A protein surface that mixes hydrophobic side chains, charged groups and an exposed strand poses a double problem: a binder must cover the oily parts while giving new partners to the polar groups it takes away from water. Our target, a type II toxin-antitoxin system RelE/ParE family toxin from a Planctomycetaceae bacterium, presents such a surface to a nanobody. All structures and outcomes here come from computation, not from experiment.

Target sequence: MPKPIRLRPEAVAEATEARKWYEERSEAAAIGFLESLKDAFSQIEQRSGSHPVYDDPLRVVVLKKYPYIVLYRELADETEIVAIAHGRRKPGYWSDRLNQ

Starting nanobody: QVQLVESGGGLVQAGGSLRLSCAASGYTSSLQSIGWFRQAPGKEREGVAAMLLFGDIPLYADSVKGRFTISRDKGKNTVYLQMDSLKPEDTATYYCAANSVIFSLSTADHWGQGTQVTVSS

Here is the predicted structure of the unmutated complex.
Amino acid sequence: MPKPIRLRPEAVAEATEARKWYEERSEAAAIGFLESLKDAFSQIEQRSGSHPVYDDPLRVVVLKKYPYIVLYRELADETEIVAIAHGRRKPGYWSDRLNQ
Amino acid sequence: QVQLVESGGGLVQAGGSLRLSCAASGYTSSLQSIGWFRQAPGKEREGVAAMLLFGDIPLYADSVKGRFTISRDKGKNTVYLQMDSLKPEDTATYYCAANSVIFSLSTADHWGQGTQVTVSS
Repeated sequence: MPKPIRLRPEAVAEATEARKWYEERSEAAAIGFLESLKDAFSQIEQRSGSHPVYDDPLRVVVLKKYPYIVLYRELADETEIVAIAHGRRKPGYWSDRLNQ
Repeated sequence: QVQLVESGGGLVQAGGSLRLSCAASGYTSSLQSIGWFRQAPGKEREGVAAMLLFGDIPLYADSVKGRFTISRDKGKNTVYLQMDSLKPEDTATYYCAANSVIFSLSTADHWGQGTQVTVSS
């Protein structure tokens, strides 16, 4: 059975902020962003071990047509989305999230 | 406390439609999805549709895609399941469910009492 996928609160906030940013500029862009996230979550659900290791234990899915990456890790009973990060953010800013 | 109250179940002939409602209250900051599961007699409870709360993104099981539509009225904290083109195999108890994960096929953190949907041939 596929493991449940859970977003960290920080990743929820990041997705929400990105959605709002696109909504203020283009409703179509916001819809496209959310569809890209949905597709990324589906890819992780189907093939969680197949995506590139970004920085152990993190794996990465790059969003099509949006400058965001989805960083996740496999835990015993769930898959955790650690960050939904804009490509211009400082690499590794999520590192404290891994200690929890 | 999260509270979920389903309504709208009933008896309908194959090819017919029903609309289920879930009145939800007591949301916590940890919830990521709200949606519907169903359980037919002798079968395991299975996920049918879910709404991701941060963007109102609908997800569907393959068996119901194109026939069922999940929607949400944010003003009333109500989640709906519009069920069209119903088949006898859709006969089940339907549960509203709230979850701290965006995807699970078999479990949730909070459950409603269930509403019966019976589809006659």

Numbering runs sequentially along each chain, without an antibody scheme. The target site combines an N-terminal loop and strand, Pro2 to Leu7, with helical residues including Val12, Ala15, Arg19, Leu34, Leu37, Lys38, Phe41 and Glu45. Every mutation is made in the binder, on the best design so far, called the incumbent. The first incumbent is the starting nanobody, which cannot be placed reliably on the target.

In trial 1, the binder with I34M, S100T and V101H is predicted to outbind the incumbent. A defined complex appears, in which His101 of CDR3 lies against target Pro4, Ile5 and Arg6 and hydrogen bonds to Glu78. Histidine offers a flat ring and polar nitrogens that valine lacks. Binder Thr100 only grazes target Arg6, and Met34 in CDR1 makes no lasting contact, though either could help shape the loops. All three mutations carry forward.

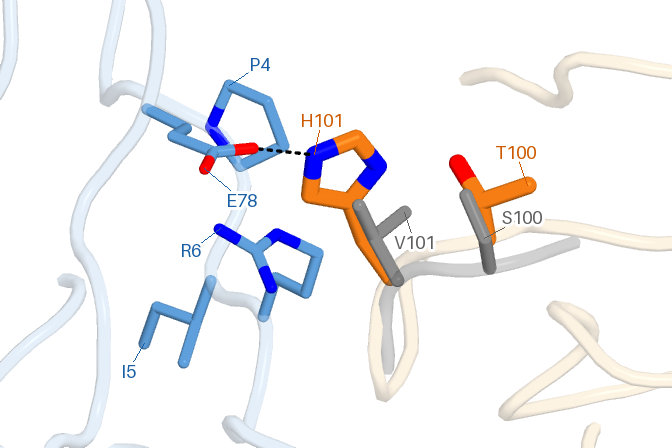
V101H and S100T near target Pro4, Ile5, Arg6 and Glu78, with old side chains gray, new ones orange and target residues blue. Here and below, any dashes link polar atoms that lie close in one sampled model; the text counts only contacts that most of the models share.

Following Q32E, G55Y and I102F in trial 2, the modelled complex is far less stable. In the incumbent, Gln32 hydrogen bonds to the backbone of target Leu7, while Ile102 pairs its backbone with target Ile5 and nestles among Ile5, Leu7 and Phe41. The variant has no reliable placement. Its new rings may crowd the interface, and glutamate lacks glutamine's hydrogen bond donor.

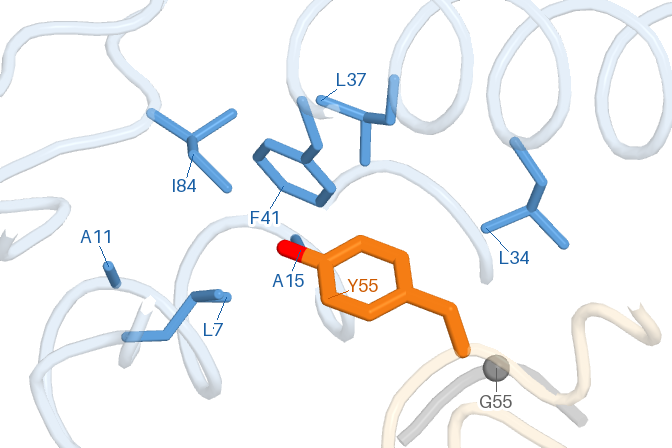
G55Y laid onto the incumbent's pose, near target Ala15, Leu34 and Leu37.

The L52F, F54M and I57V mutant of trial 3 is expected to bind far less avidly than the incumbent. These CDR2 positions face the target's helices: Leu52 brushes target Phe41, Phe54 covers target Ala15, Leu37 and Phe41, and Ile57 meets target Leu34 and Lys38. Every replacement is hydrophobic, yet no clear complex forms, suggesting that shape matters too.

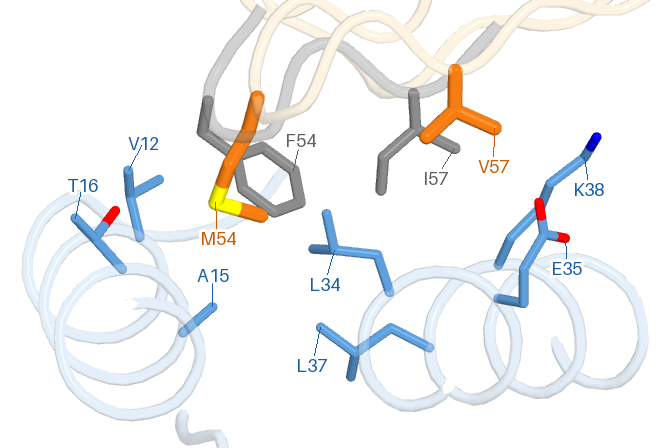
F54M and I57V near target Ala15, Leu34, Leu37 and Lys38.

With Q32Y, G55W and T100I in place for trial 4, predicted binding falls sharply. The binder gives up the amide that bonded to target Leu7, and the largest side chain replaces a glycine that skimmed target Arg19 and Leu34. Either could be costly, but there is no dependable structure to distinguish them from T100I.

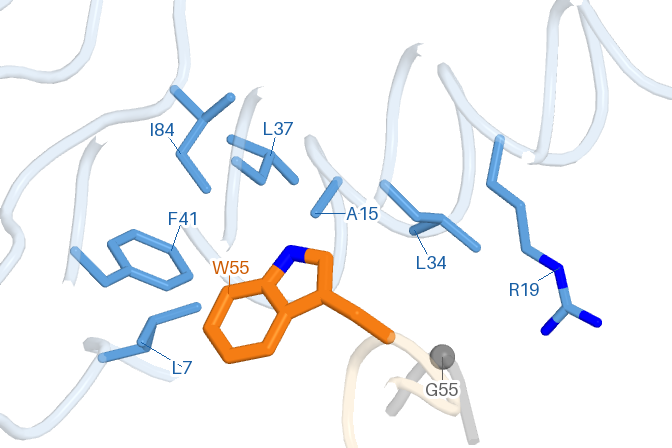
G55W laid onto the incumbent's pose, near target Ala15, Arg19 and Leu34.

In trial 5, the binder with F54W, I57L and I102Y is predicted to underperform the incumbent. All three original side chains made hydrophobic contacts, and the variant's placement is uncertain. Tryptophan adds bulk against the helices, while tyrosine brings a ring and a hydroxyl toward target Ile5, Leu7 and Phe41, plausibly a poor fit.

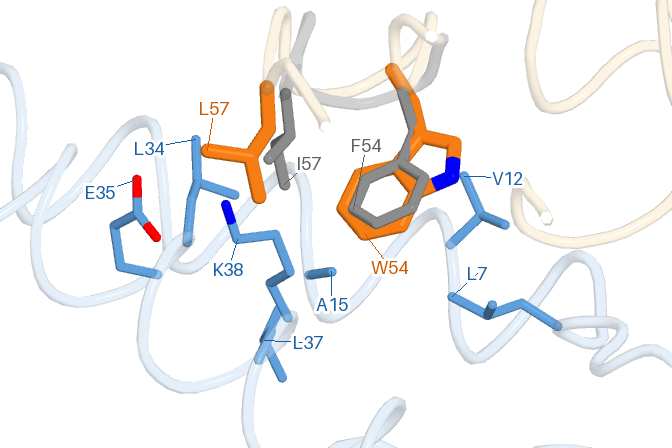
F54W and I57L near target Val12, Ala15, Leu34 and Lys38.

Following F54L, I57W and F103S in trial 6, the computed complex is about equally stable. Binder Leu54 retains only target Ala15, and Ser103 loses the contact that Phe103 made with target Phe41. Binder His101 also lets go of target Ile5 and Glu78. However, the broad ring of binder Trp57 reaches target Phe41 as well as Leu34 and Lys38, perhaps compensating. The trial 1 design remains the incumbent.

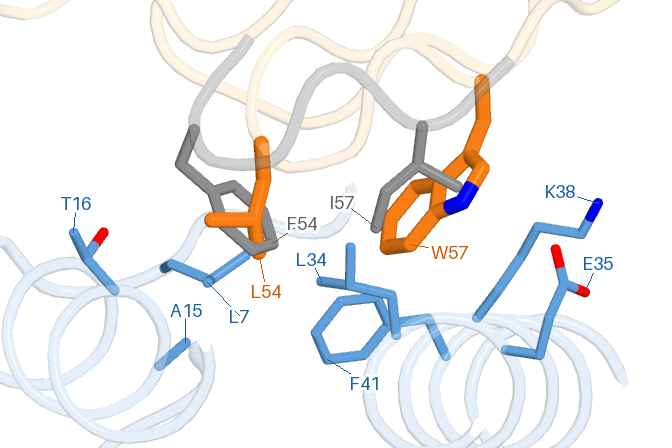
F54L and I57W near target Ala15, Leu34, Lys38 and Phe41.

The T100S, H101V and S106G mutant of trial 7 should, by prediction, bind far less avidly than the incumbent. Restoring the starting residues at 100 and 101 removes the histidine that lay along target Pro4 to Arg6, and the defined complex disappears. This supports a role for that pair, although glycine at 106 may also loosen CDR3.

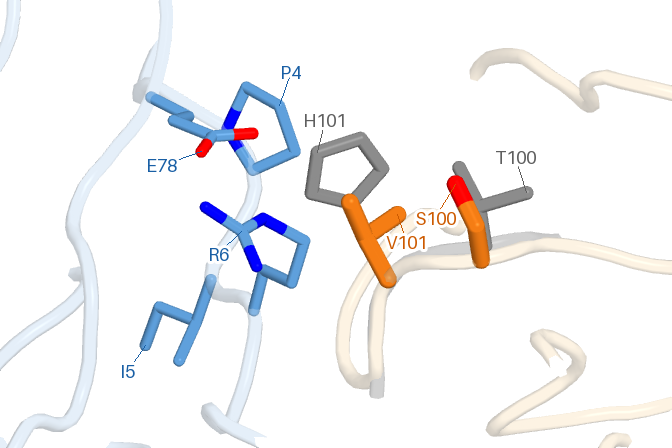
H101V and T100S near target Pro4, Ile5, Arg6 and Glu78.

With L52V, F54M and F103N in place for trial 8, predicted binding rises. Where binder Phe103 simply leaned on target Phe41, Asn103 hydrogen bonds to the backbone of target Lys3 and Ile5 and to Glu45, and fits against Pro4. An amide both donates and accepts hydrogen bonds, which suits an exposed strand. Binder Ser106 now reaches target Pro2 and Glu45, and Met54 adds target Val12, while Val52 loses touch and His101 drops its bond to target Glu78. The polar network is a likely source of the gain, and all three mutations carry forward.

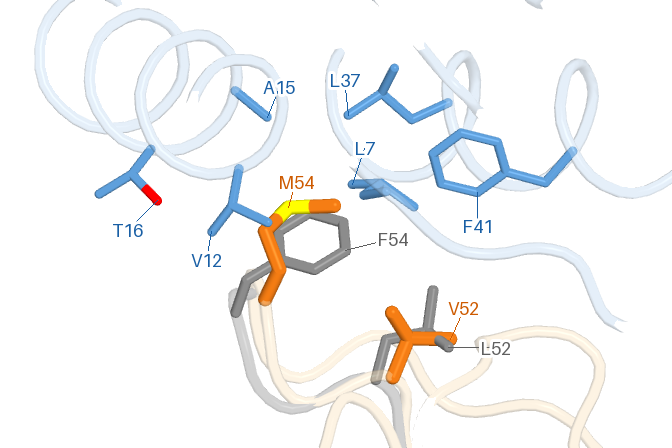
F54M and L52V near target Val12, Ala15, Leu37 and Phe41.

In trial 9, the binder with S106T roughly matches the incumbent in predicted binding. Threonine keeps the contact with target Pro2 but loses the hydrogen bond to Glu45. Binder Thr107 picks up target Met1, and His101 slips off target Ile5. These small exchanges seem to cancel, and Ser106 stays.

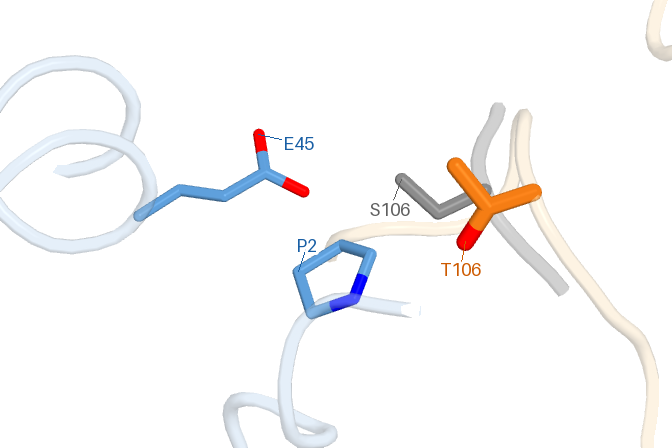
S106T near target Pro2 and Glu45.

Following G55A, I102P and N103E in trial 10, the modelled complex is much less stable. No trustworthy arrangement remains, so we reason from the old contacts. Proline has no backbone NH, which could break the pairing of binder residue 102 with target Ile5. Glutamate at 103 would set a negative charge beside target Glu45.

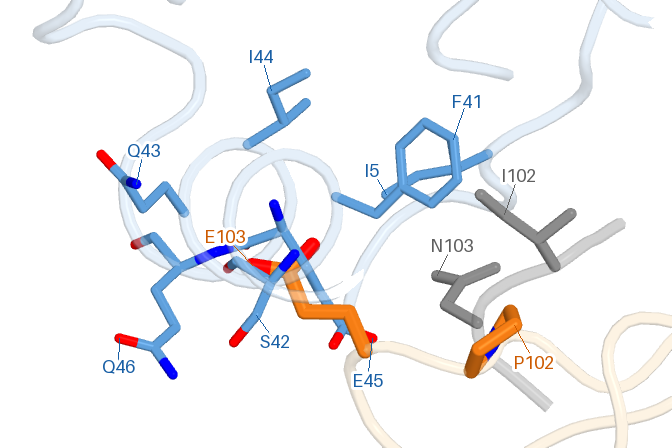
N103E and I102P laid onto the incumbent's pose, near target Ile5, Phe41 and Glu45.

The M54F mutant of trial 11 is expected to bind more avidly than the incumbent. Phenylalanine keeps methionine's contacts with target Val12, Ala15, Leu37 and Phe41 and adds Leu7. A rigid ring probably fills this hydrophobic patch better than a flexible chain. Because the mutation stands alone, it earns the credit, and it suggests that trial 8 improved despite F54M. Phe54 carries forward.

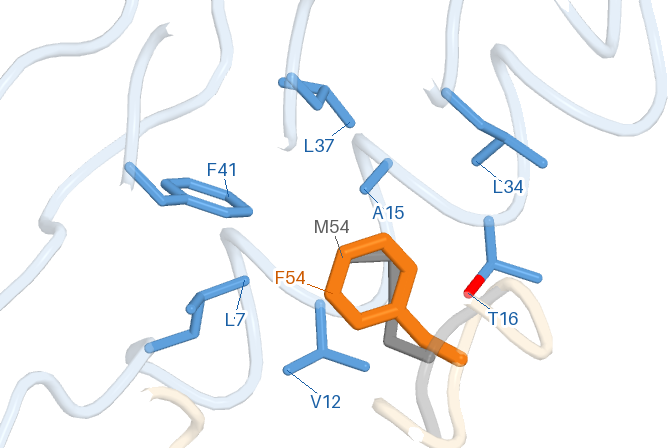
M54F near target Leu7, Val12, Ala15, Leu37 and Phe41.

With Q32W, F54Y and G55R in place for trial 12, computed binding falls steeply. The binder finds no settled position. Tyrosine would push a hydroxyl into the hydrophobic patch, arginine would approach the like charge of target Arg19, and tryptophan removes the amide bonded to target Leu7. Any of these could contribute.

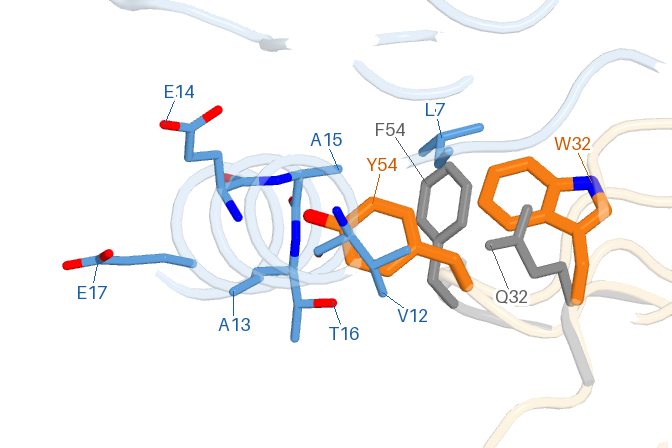
F54Y and Q32W laid onto the incumbent's pose, near target Leu7, Val12 and Ala15.

In trial 13, the binder with Q32Y, F54G and N103W is predicted to underperform the incumbent by a wide margin. Glycine strips away the ring that covered the target's helices, and bulky aromatics replace the amides that held its strand. With both parts of the site presumably disturbed, no convincing complex emerges.

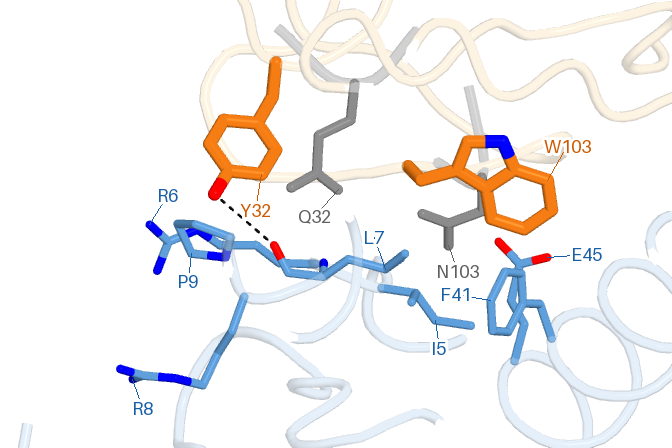
N103W and Q32Y near target Ile5, Leu7, Phe41 and Glu45.

Following F54K, H101E and N103F in trial 14, the predicted complex is far less stable. Its geometry is unresolved, but lysine would bury a charge near target Leu7, Leu37 and Phe41. Glutamate replaces the ring resting on target Pro4, and phenylalanine cannot reproduce asparagine's hydrogen bonds.

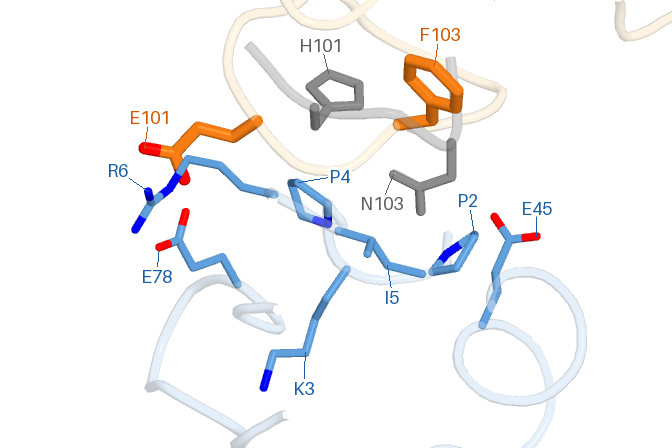
N103F and H101E laid onto the incumbent's pose, near target Lys3, Pro4, Ile5 and Glu45.

The N99F, N103F and S106G mutant of trial 15 is expected to bind much less avidly than the incumbent. Binder Phe103 rests on target Lys38 and Phe41, abandoning the bonds to Lys3, Ile5 and Glu45. Binder residue 106 loses target Pro2, Leu59 loses target Lys38, and position 99 makes no steady contact before or after. The new packing apparently cannot repay these losses.

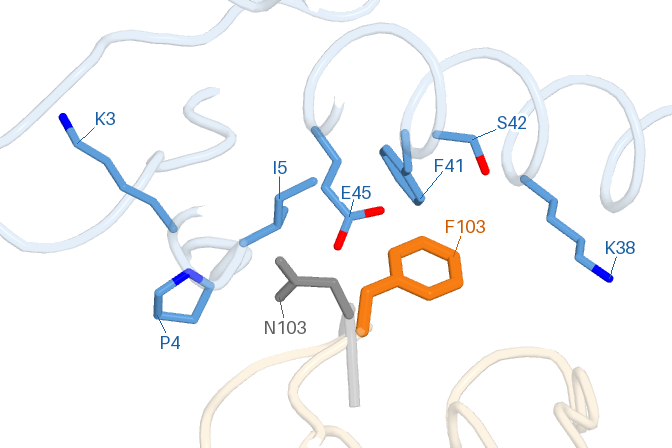
N103F near target Lys3, Ile5, Lys38, Phe41 and Glu45.

With G55A, L59A and N103S in place for trial 16, modelled binding falls. The shorter Ser103 still bonds to target Ile5 and Glu45 but misses Lys3. Binder Ala59 no longer reaches target Lys38, and Phe54 loses target Leu37. Target Arg19 gains a hydrogen bond with the backbone of binder Ala55 and a salt bridge with binder Asp56, seemingly too little compensation. The trial 11 design remains the incumbent.

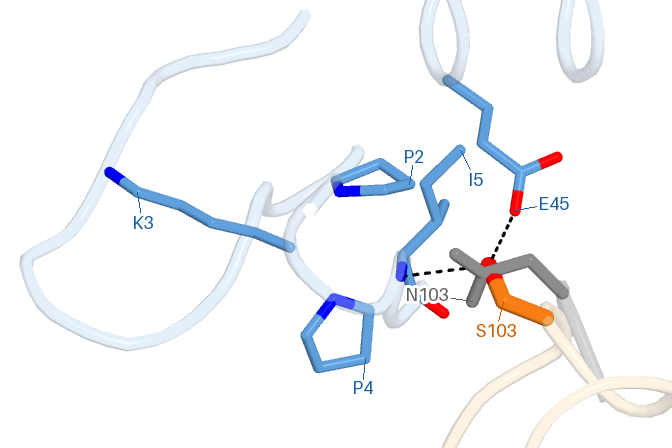
N103S near target Lys3, Pro4, Ile5 and Glu45.

In trial 17, the binder with V52M, G55I and P58Q is predicted to outbind the incumbent. Ile55 settles against target Ala15, Arg19 and Leu34, where glycine offered almost nothing. Binder Met52 reaches target Phe41, Ile57 adds target Leu37, and Gln58 keeps proline's backbone hydrogen bond to target Lys38. Binder Phe54 gives up target Ala15, Leu37 and Phe41, so the gain may come from sharing the hydrophobic surface across CDR2. All three mutations are kept.

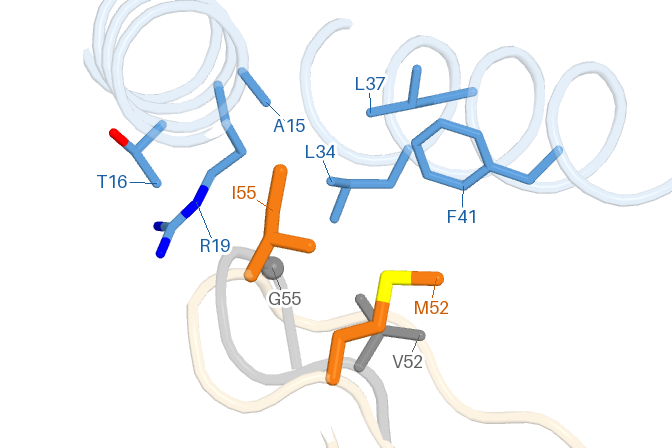
G55I and V52M near target Ala15, Arg19, Leu34 and Phe41.

The trial 17 design is the best overall, with a confidently modelled interface and far better predicted binding than the start.

Final nanobody: QVQLVESGGGLVQAGGSLRLSCAASGYTSSLQSMGWFRQAPGKEREGVAAMMLFIDIQLYADSVKGRFTISRDKGKNTVYLQMDSLKPEDTATYYCAANTHINSLSTADHWGQGTQVTVSS

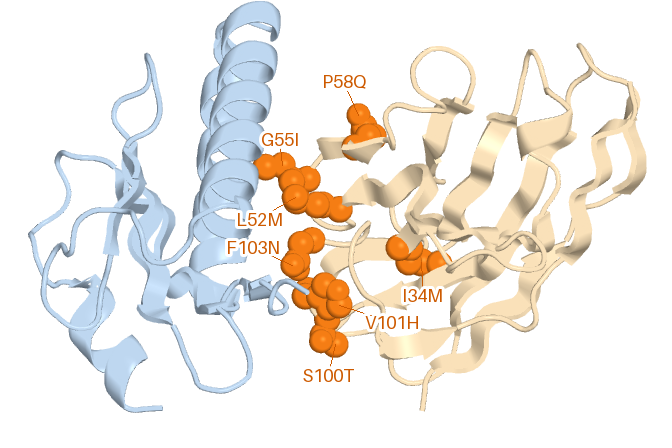
The final complex, with the target pale blue, the binder pale orange and side chains that differ from the start as orange spheres.

Along the target's strand, the predictions favor precise hydrogen bonding: binder Gln32 to the backbone of target Leu7, the backbone of binder Ile102 paired with target Ile5, and a small amide, Asn103, linking target Lys3, Ile5 and Glu45. Binder His101 lies over target Pro4, and either serine or threonine serves at 106. Across the helices, they favor a fitted hydrophobic CDR2, with Phe54, the one preference established by a single mutation, surrounded by Met52, Ile55, Ile57 and Leu59.

They disfavor designs that replace Gln32, put aromatics or proline at 102, exchange Asn103 for an aromatic or acidic residue, or place charge or a hydroxyl at 54. Position 55 accommodates isoleucine, whereas designs with aromatics or arginine there fare poorly. Each warning rests on combined mutations, so treat it as a hypothesis about that position.